The binder covered a patch of a Sphingomonas diguanylate cyclase made up largely of helices, with neighboring loop and strand residues, where hydrophobic side chains lay among charged ones. The binder was a nanobody, numbered here sequentially along its chain. All structures and binding outcomes were computational predictions, not measurements.

Target sequence: MTIRQPRWAFHAVPSASASGLWECDLATEQLIWSDGVYDLFGLPRGVAIDRAATLAQYVPESRIAMECHRVAAIRDKTGFTVDAQIRVDGAVRWIRIAAHVECIDGAAVRLRGAKYDVTLERSLIAA

Starting nanobody: QVQLVESGGGLVQPGRSLRLSCAASGYPISIAASAWYRQAPGKQRELVASITAVGFTNYADSVKGRFTISRDNGKNTVYLQMNSLKPEDTAVYYCNVIYGLYWGQGTQVTVSS

A model of the two together, with the target as the first chain:
Amino acid sequence: MTIRQPRWAFHAVPSASASGLWECDLATEQLIWSDGVYDLFGLPRGVAIDRAATLAQYVPESRIAMECHRVAAIRDKTGFTVDAQIRVDGAVRWIRIAAHVECIDGAAVRLRGAKYDVTLERSLIAA
Amino acid sequence: QVQLVESGGGLVQPGRSLRLSCAASGYPISIAASAWYRQAPGKQRELVASITAVGFTNYADSVKGRFTISRDNGKNTVYLQMNSLKPEDTAVYYCNVIYGLYWGQGTQVTVSS
Repeated sequence: MTIRQPRWAFHAVPSASASGLWECDLATEQLIWSDGVYDLFGLPRGVAIDRAATLAQYVPESRIAMECHRVAAIRDKTGFTVDAQIRVDGAVRWIRIAAHVECIDGAAVRLRGAKYDVTLERSLIAA
Repeated sequence: QVQLVESGGGLVQPGRSLRLSCAASGYPISIAASAWYRQAPGKQRELVASITAVGFTNYADSVKGRFTISRDNGKNTVYLQMNSLKPEDTAVYYCNVIYGLYWGQGTQVTVSS
């Protein structure tokens, strides 16, 4: 049973269009998603997250870029924002992933963040 | 294309050591979670050891203190150092990355007197 949606703000969100909130425990890499993140990935809400399958939804170049930003942010105990492409039901969707690193006693323990659907924003740029 | 090639398996006497290697191409292991699994004949594949992209490790209870997972990001290679080998460690050992998105072909380890 997944926990219901996180109810914290981690930074000033520039848009009310955030699809959902997420967390990742760094030692276990367990993910917690709010309902909006499930919707963004086209998955039934609350199902156990299959990390291999959800990572496979990323276009390969986007997966690499996102993972590079993530590793650097954890190493430096900072945060990241990256736009990435995922496939949902055969169509490409642009998402913006934002996160910061939560530290306890100087050690990085968790990522906390938001994901946004930015497909319309990105399609206007390409036009 | 992502490819993983295991090597370093073989036949070894109990109490001896082996070092398995998993050479990756097409994906930097420095940004990926990696793991070693094993499968003995007639048994389910089981997790042996894992390492997250940022270096957190986990081990099956049966191998704690004897096996060590590590990686060399410059060689894009994941290792499993297997010390104090026992007959029950006999299995095909598989590496994977990205929580099982990509798997290697496996390398046989046989521990027998």

Each candidate was built on and compared with the best design so far, called the reference, which was initially the starting nanobody. Edits always refer to binder residues.

The first candidate, p.Ile31Leu + p.Ala33Arg in CDR1, ranked worse. Ile31 had packed against target Ile64, Glu67, Cys68 and Val71, while Ala33 grazed target Glu29. Leucine branches differently and may have fitted less snugly, but no reliable pose emerged to show it.

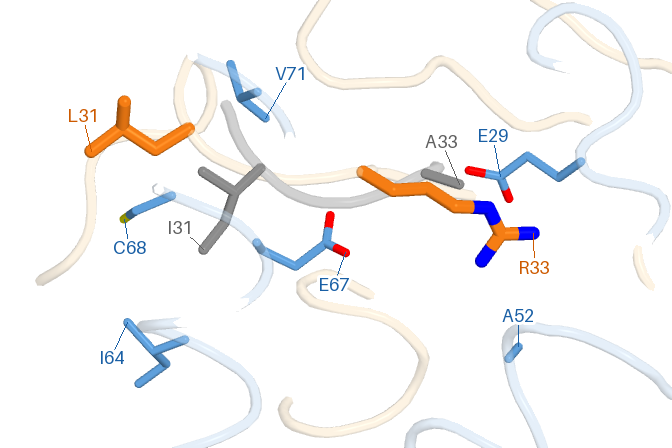
p.Ile31Leu + p.Ala33Arg near target Glu29, Ile64, Glu67, Cys68 and Val71, with old side chains gray, new ones orange and target residues blue. The close-ups each come from a single predicted structure, whose polar contacts are dashed; the text counts only contacts that most of the models share.

With p.Ala33Arg + p.Val54Ala, predicted affinity fell. Val54 in CDR2 had rested on target Ile74, which a shorter alanine might not reach. The complex was too uncertain to separate that effect from the arginine's.

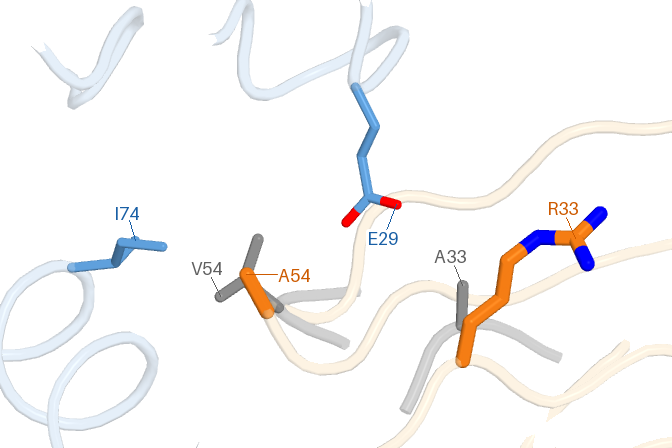
p.Ala33Arg + p.Val54Ala with target Glu29 and Ile74.

The CDR3 pair p.Tyr99Leu + p.Gly100Asp made predicted binding much weaker. Tyr99 had hydrogen-bonded to target Glu29 and Arg51 and packed against both and Leu55, while Gly100 skimmed target Ala52. Leucine cannot form those side-chain bonds, a plausible cost, although no pose was dependable.

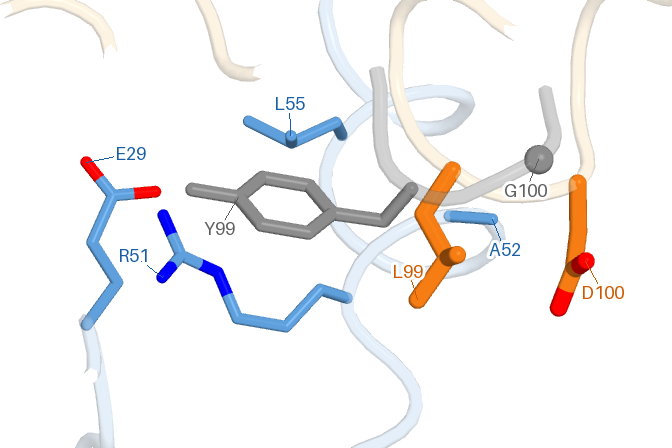
p.Tyr99Leu + p.Gly100Asp laid onto the reference pose, with target Glu29, Arg51, Ala52 and Leu55.

Combining p.Ala33Arg + p.Phe56Tyr + p.Gly100Asp was computed to be highly unfavorable. Phe56 in CDR2 had lain against target Leu26 and Ala27. Tyrosine keeps the ring, and the other two positions had made only glancing contacts, so the old interface did not explain this uncertainly docked candidate.

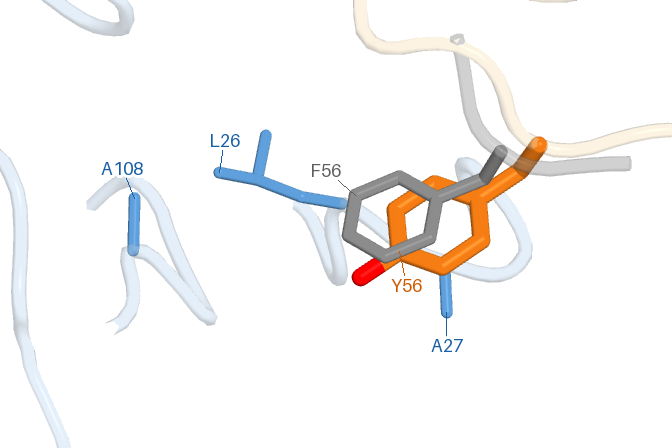
p.Phe56Tyr with target Leu26, Ala27 and Ala108.

Next, p.Ser34Asn + p.Ile98Gly outperformed the reference in silico and replaced it. CDR1 position 34 made no steady contact in either form, and CDR3 position 98 gave up most of its packing on target Leu55. Binder Asn58 gained a hydrogen bond to the target's Ala27 backbone. Binder Tyr99 traded its bond to target Glu29 for one to Arg70 and packed on Glu67, while CDR1 lost packing on target Ile64 through Tyr27 and on Val71 through Ile31. Glycine's flexibility may have let the loops resettle.

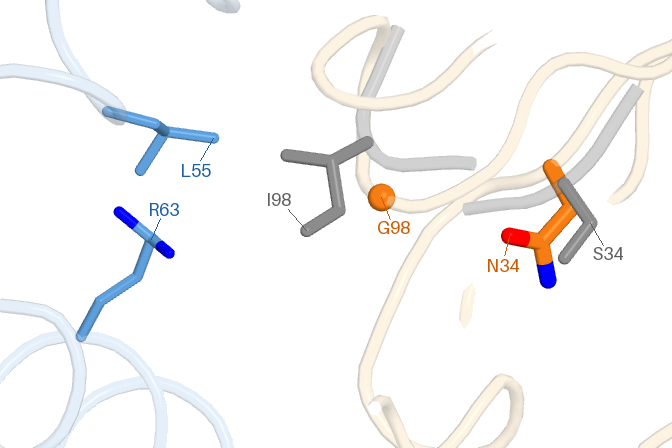
p.Ser34Asn + p.Ile98Gly with target Leu55 and Arg63.

Predicted affinity rose with p.Ala33Arg + p.Ala53Ser + p.Gly100Asp, which became the reference. Asp100 formed a salt bridge with target Arg63, whereas Arg33 still only brushed target Glu29, and Ser53 in CDR2 lightly touched target Glu29, Arg70 and Val71, as alanine had. The binder's Gly98 backbone bonded to target Arg63, and its Tyr27 regained target Ile64. Binder Tyr99 recovered its bond to target Glu29, losing its packing there and its Glu67 and Arg70 contacts. Arg33 and Asp100 had both featured in lower-ranked candidates, so their value probably depended on context.

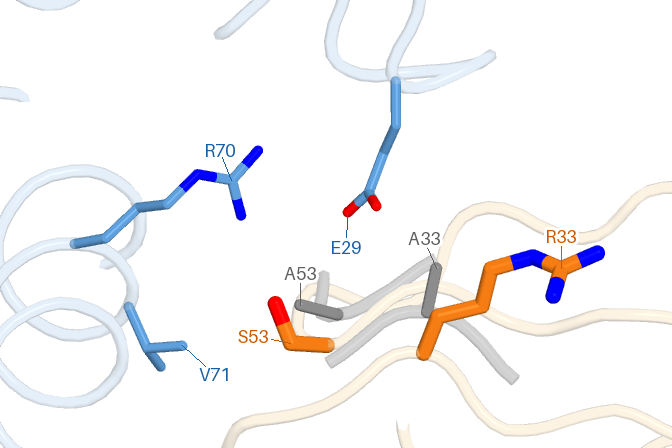
p.Ala33Arg + p.Ala53Ser with target Glu29, Arg70 and Val71.

The candidate p.Pro28Leu + p.Arg33Thr + p.Gly98Asn ranked far worse. CDR1 position 28 made no steady contact before or after. Thr33 bonded to target Glu29, and Asn98 exchanged the backbone bond to target Arg63 for a bond to Glu67. Binder Tyr27 and Ser53 also gained bonds, to target Glu67 and Arg70 respectively. Altered loop shape or the lost Arg63 bond may have outweighed these additions.

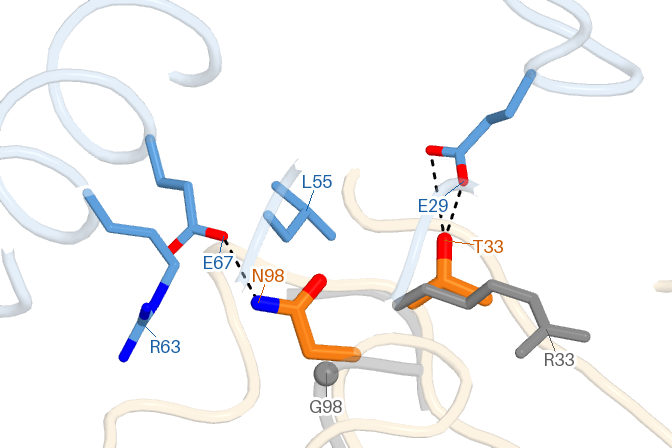
p.Arg33Thr + p.Gly98Asn with target Glu29, Leu55, Arg63 and Glu67.

Predicted binding weakened sharply with p.Tyr27Trp + p.Asn58Met + p.Gly98Gln. Tyr27 had packed on target Ile64, CDR2's Asn58 had bonded to the target's Ala27 backbone, and Gly98 to target Arg63. Added bulk or methionine's lack of an amide could have mattered, but the placement was unreliable.

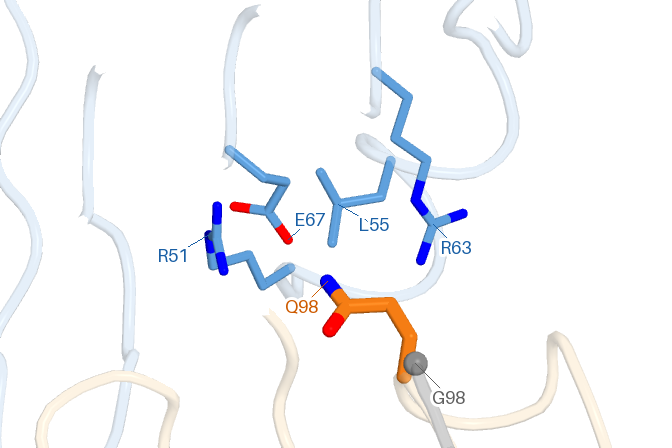
p.Gly98Gln laid onto the reference pose, with target Arg51, Leu55, Arg63 and Glu67.

Restoring two starting residues, p.Arg33Ala + p.Asn34Ser, underperformed by a wide margin in silico. The contacts offered no explanation: position 33 still grazed target Glu29, and position 34 still had no steady partner. One or both may have supported the binder's loop conformation.

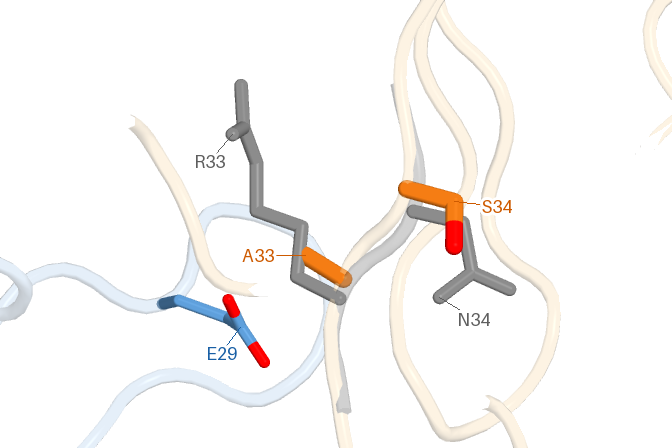
p.Arg33Ala + p.Asn34Ser with target Glu29.

For p.Phe56Tyr + p.Tyr99Ser + p.Leu101Ile, predicted affinity fell. Tyr56 kept its packing and bonded to the target's Ala108 backbone, and Ile101 in CDR3 added target Ala56 to its Arg63 contact. Ser99, however, lost the bond to target Glu29 and merely skimmed Arg51, Ala52, Leu55 and Glu67. Binder Asp100 gained packing on target Ala52, but Gly98 lost its backbone bond. Removing the large ring at 99 was the likeliest cost.

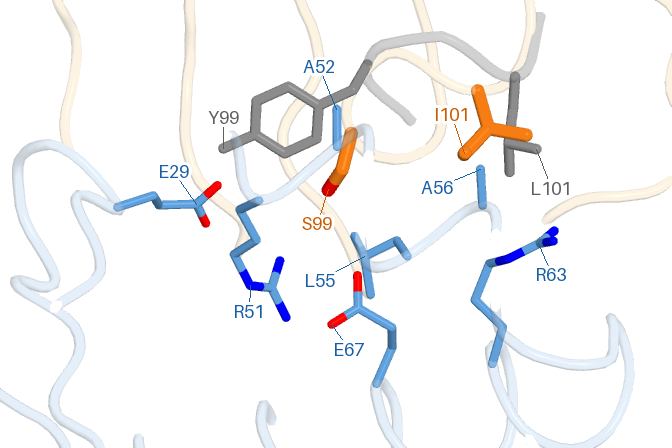
p.Tyr99Ser + p.Leu101Ile with target Glu29, Arg51, Ala52, Leu55, Ala56 and Arg63.

The pair p.Val54Glu + p.Leu101Lys ranked far worse and gave no trustworthy pose. Val54 had packed on target Ile74, a poor partner for a carboxylate. Leu101 had packed on target Arg63, which might repel lysine.

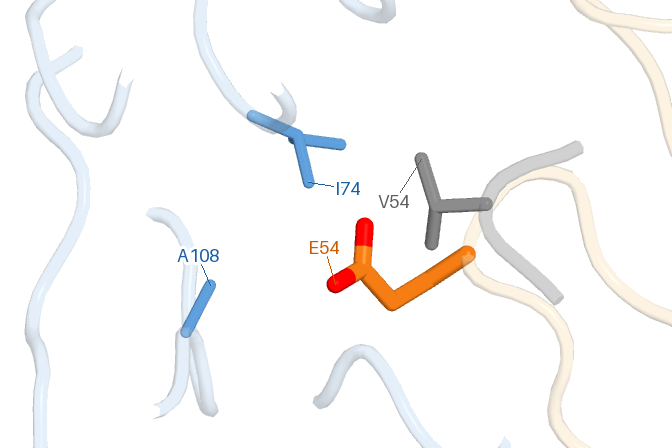
p.Val54Glu with target Ile74 and Ala108.

Introducing p.Arg33Trp + p.Gly98Pro + p.Tyr99Arg was computed to be strongly unfavorable. Tryptophan added bulk near target Glu29, proline constrained the backbone that had bonded to target Arg63, and arginine replaced the ring lying against target Arg51. With the docking unresolved, any of these could have been responsible.

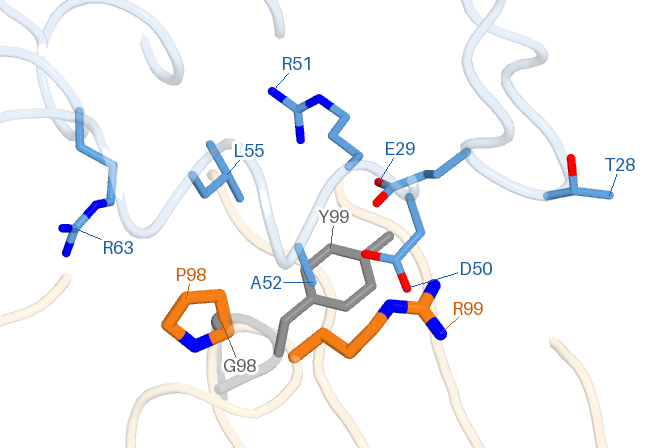
p.Gly98Pro + p.Tyr99Arg with target Glu29, Asp50, Arg51, Leu55 and Arg63.

With p.Ile31Tyr + p.Thr52Tyr, predicted affinity dropped steeply. Ile31 had fitted against target Ile64, Glu67 and Cys68, and CDR2's Thr52 against target Glu29. Two large rings may have crowded these sites, though the pose was uncertain.

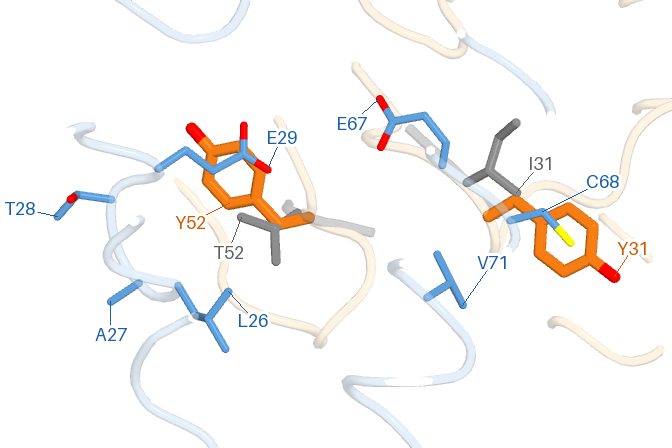
p.Ile31Tyr + p.Thr52Tyr with target Leu26, Glu29, Glu67, Cys68 and Val71.

The CDR2 pair p.Val54Ala + p.Phe56Tyr gave stronger predicted binding and became the reference. Position 54 moved from target Ile74 to Leu26. Tyr56 kept the ring's packing on target Leu26 and Ala27 and added a bond to the Ala108 backbone, which phenylalanine's side chain cannot make. Binder Ser53 also bonded to target Arg70. Both edits had appeared in lower-ranked combinations, and neither was tested alone.

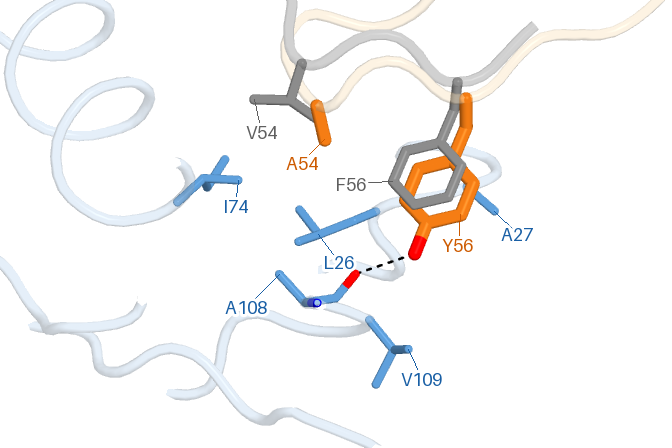
p.Val54Ala + p.Phe56Tyr with target Leu26, Ala27, Ile74, Ala108 and Val109.

The candidate p.Ala32Tyr + p.Tyr56Leu greatly underperformed in silico, with no dependable pose. Ala32 in CDR1 had only brushed target Glu67, and tyrosine may have been too large there. Leu56 lacked both the ring that had covered target Leu26 and Ala27 and the hydroxyl that could reach Ala108.

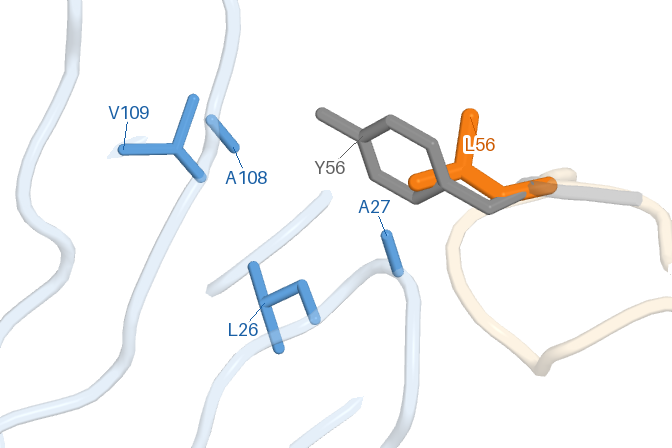
p.Tyr56Leu with target Leu26, Ala27, Ala108 and Val109.

Predicted binding was much weaker with p.Tyr27His + p.Ser53Asp. His27 kept only a faint touch on target Ile64. Asp53 turned the hydrogen bond to target Arg70 into a salt bridge and packed on Val71, but sat close to target Glu29 and Glu67. Repulsion from these acids may have outweighed the bridge.

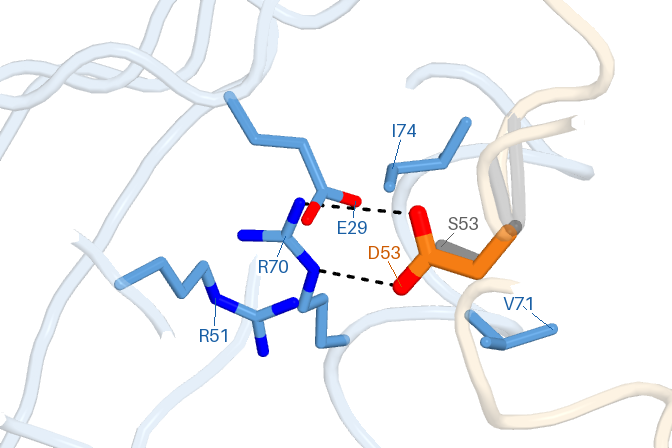
p.Ser53Asp with target Glu29, Arg51, Arg70, Val71 and Ile74.

The combination p.Ser53Asn + p.Tyr99Arg + p.Leu101Lys ranked far worse. It replaced the serine bonded to target Arg70 and put positive charges where uncharged residues had packed on target Arg51 and Arg63. Repulsion was plausible, but no credible pose confirmed it.

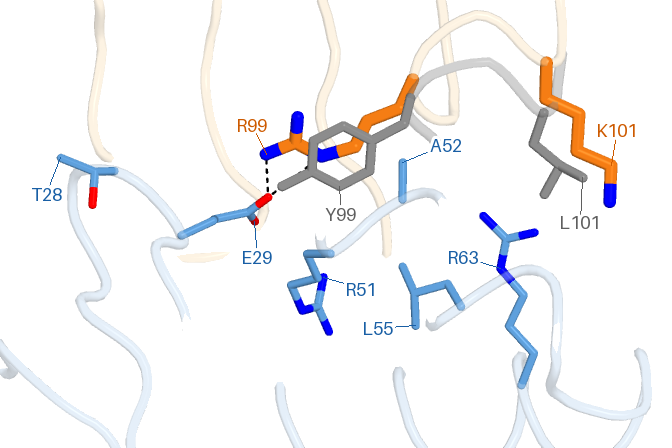
p.Tyr99Arg + p.Leu101Lys with target Glu29, Arg51, Leu55 and Arg63.

With p.Ser30Asp + p.Tyr99Pro, predicted affinity fell substantially. CDR1 position 30 grazed target Val71 in both forms. Pro99 still packed on target Ala52 and Leu55 but lost the Arg51 packing and the Glu29 bond, suggesting that hydrophobic contact alone was insufficient there.

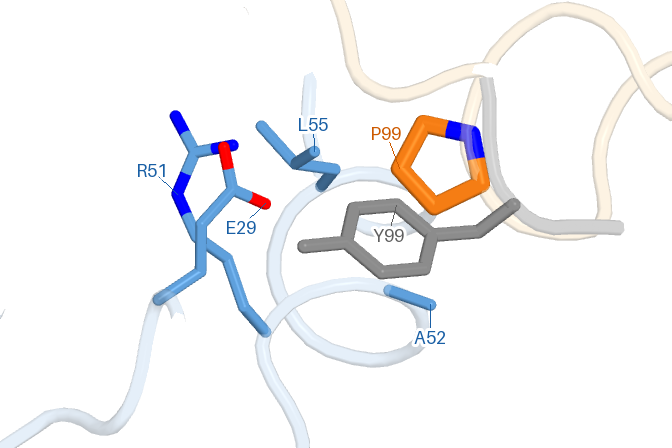
p.Tyr99Pro with target Glu29, Arg51, Ala52 and Leu55.

The best design carried p.Ala33Arg + p.Ser34Asn + p.Ala53Ser + p.Val54Ala + p.Phe56Tyr + p.Ile98Gly + p.Gly100Asp. It ranked far better than the start, with a confidently predicted interface.

Final nanobody: QVQLVESGGGLVQPGRSLRLSCAASGYPISIARNAWYRQAPGKQRELVASITSAGYTNYADSVKGRFTISRDNGKNTVYLQMNSLKPEDTAVYYCNVGYDLYWGQGTQVTVSS

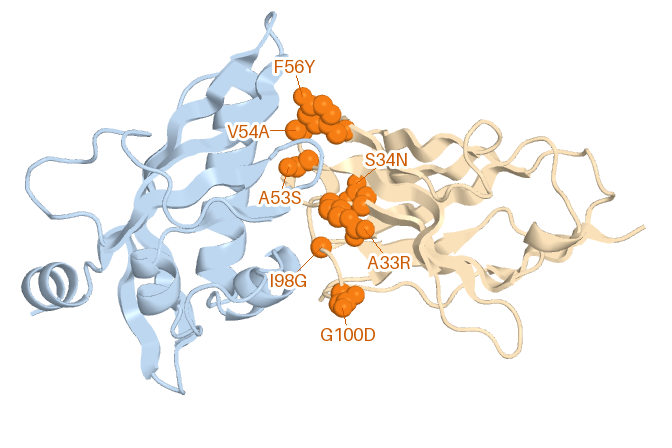
The final complex, with the target pale blue, the binder pale orange and side chains that differ from the start as orange spheres.

Although no edit was tested alone, the predictions favored tyrosines that both packed and hydrogen-bonded: binder Tyr99 across target Arg51, Ala52 and Leu55 with a bond to Glu29, and binder Tyr56 over target Leu26 and Ala27 with a bond to the Ala108 backbone. They favored hydrophobic packing from binder Tyr27 and Ile31 around target Ile64, and from binder Leu101 on target Arg63. Small residues suited binder positions 52 to 54, with threonine bonding to the target's Leu26 backbone, serine to its Arg70 and alanine packing on its Leu26. Glycine suited binder position 98, where the backbone bonded to target Arg63. Binder Arg33 and Asn34 were favored as a pair despite little contact, while Asp100's salt bridge was not evident in the final interface. The predictions disfavored combinations that replaced binder Tyr99, put large rings at binder positions 31 to 33 or 52, introduced acids at 53 or 54, or set positive charges beside target Arg51 and Arg63.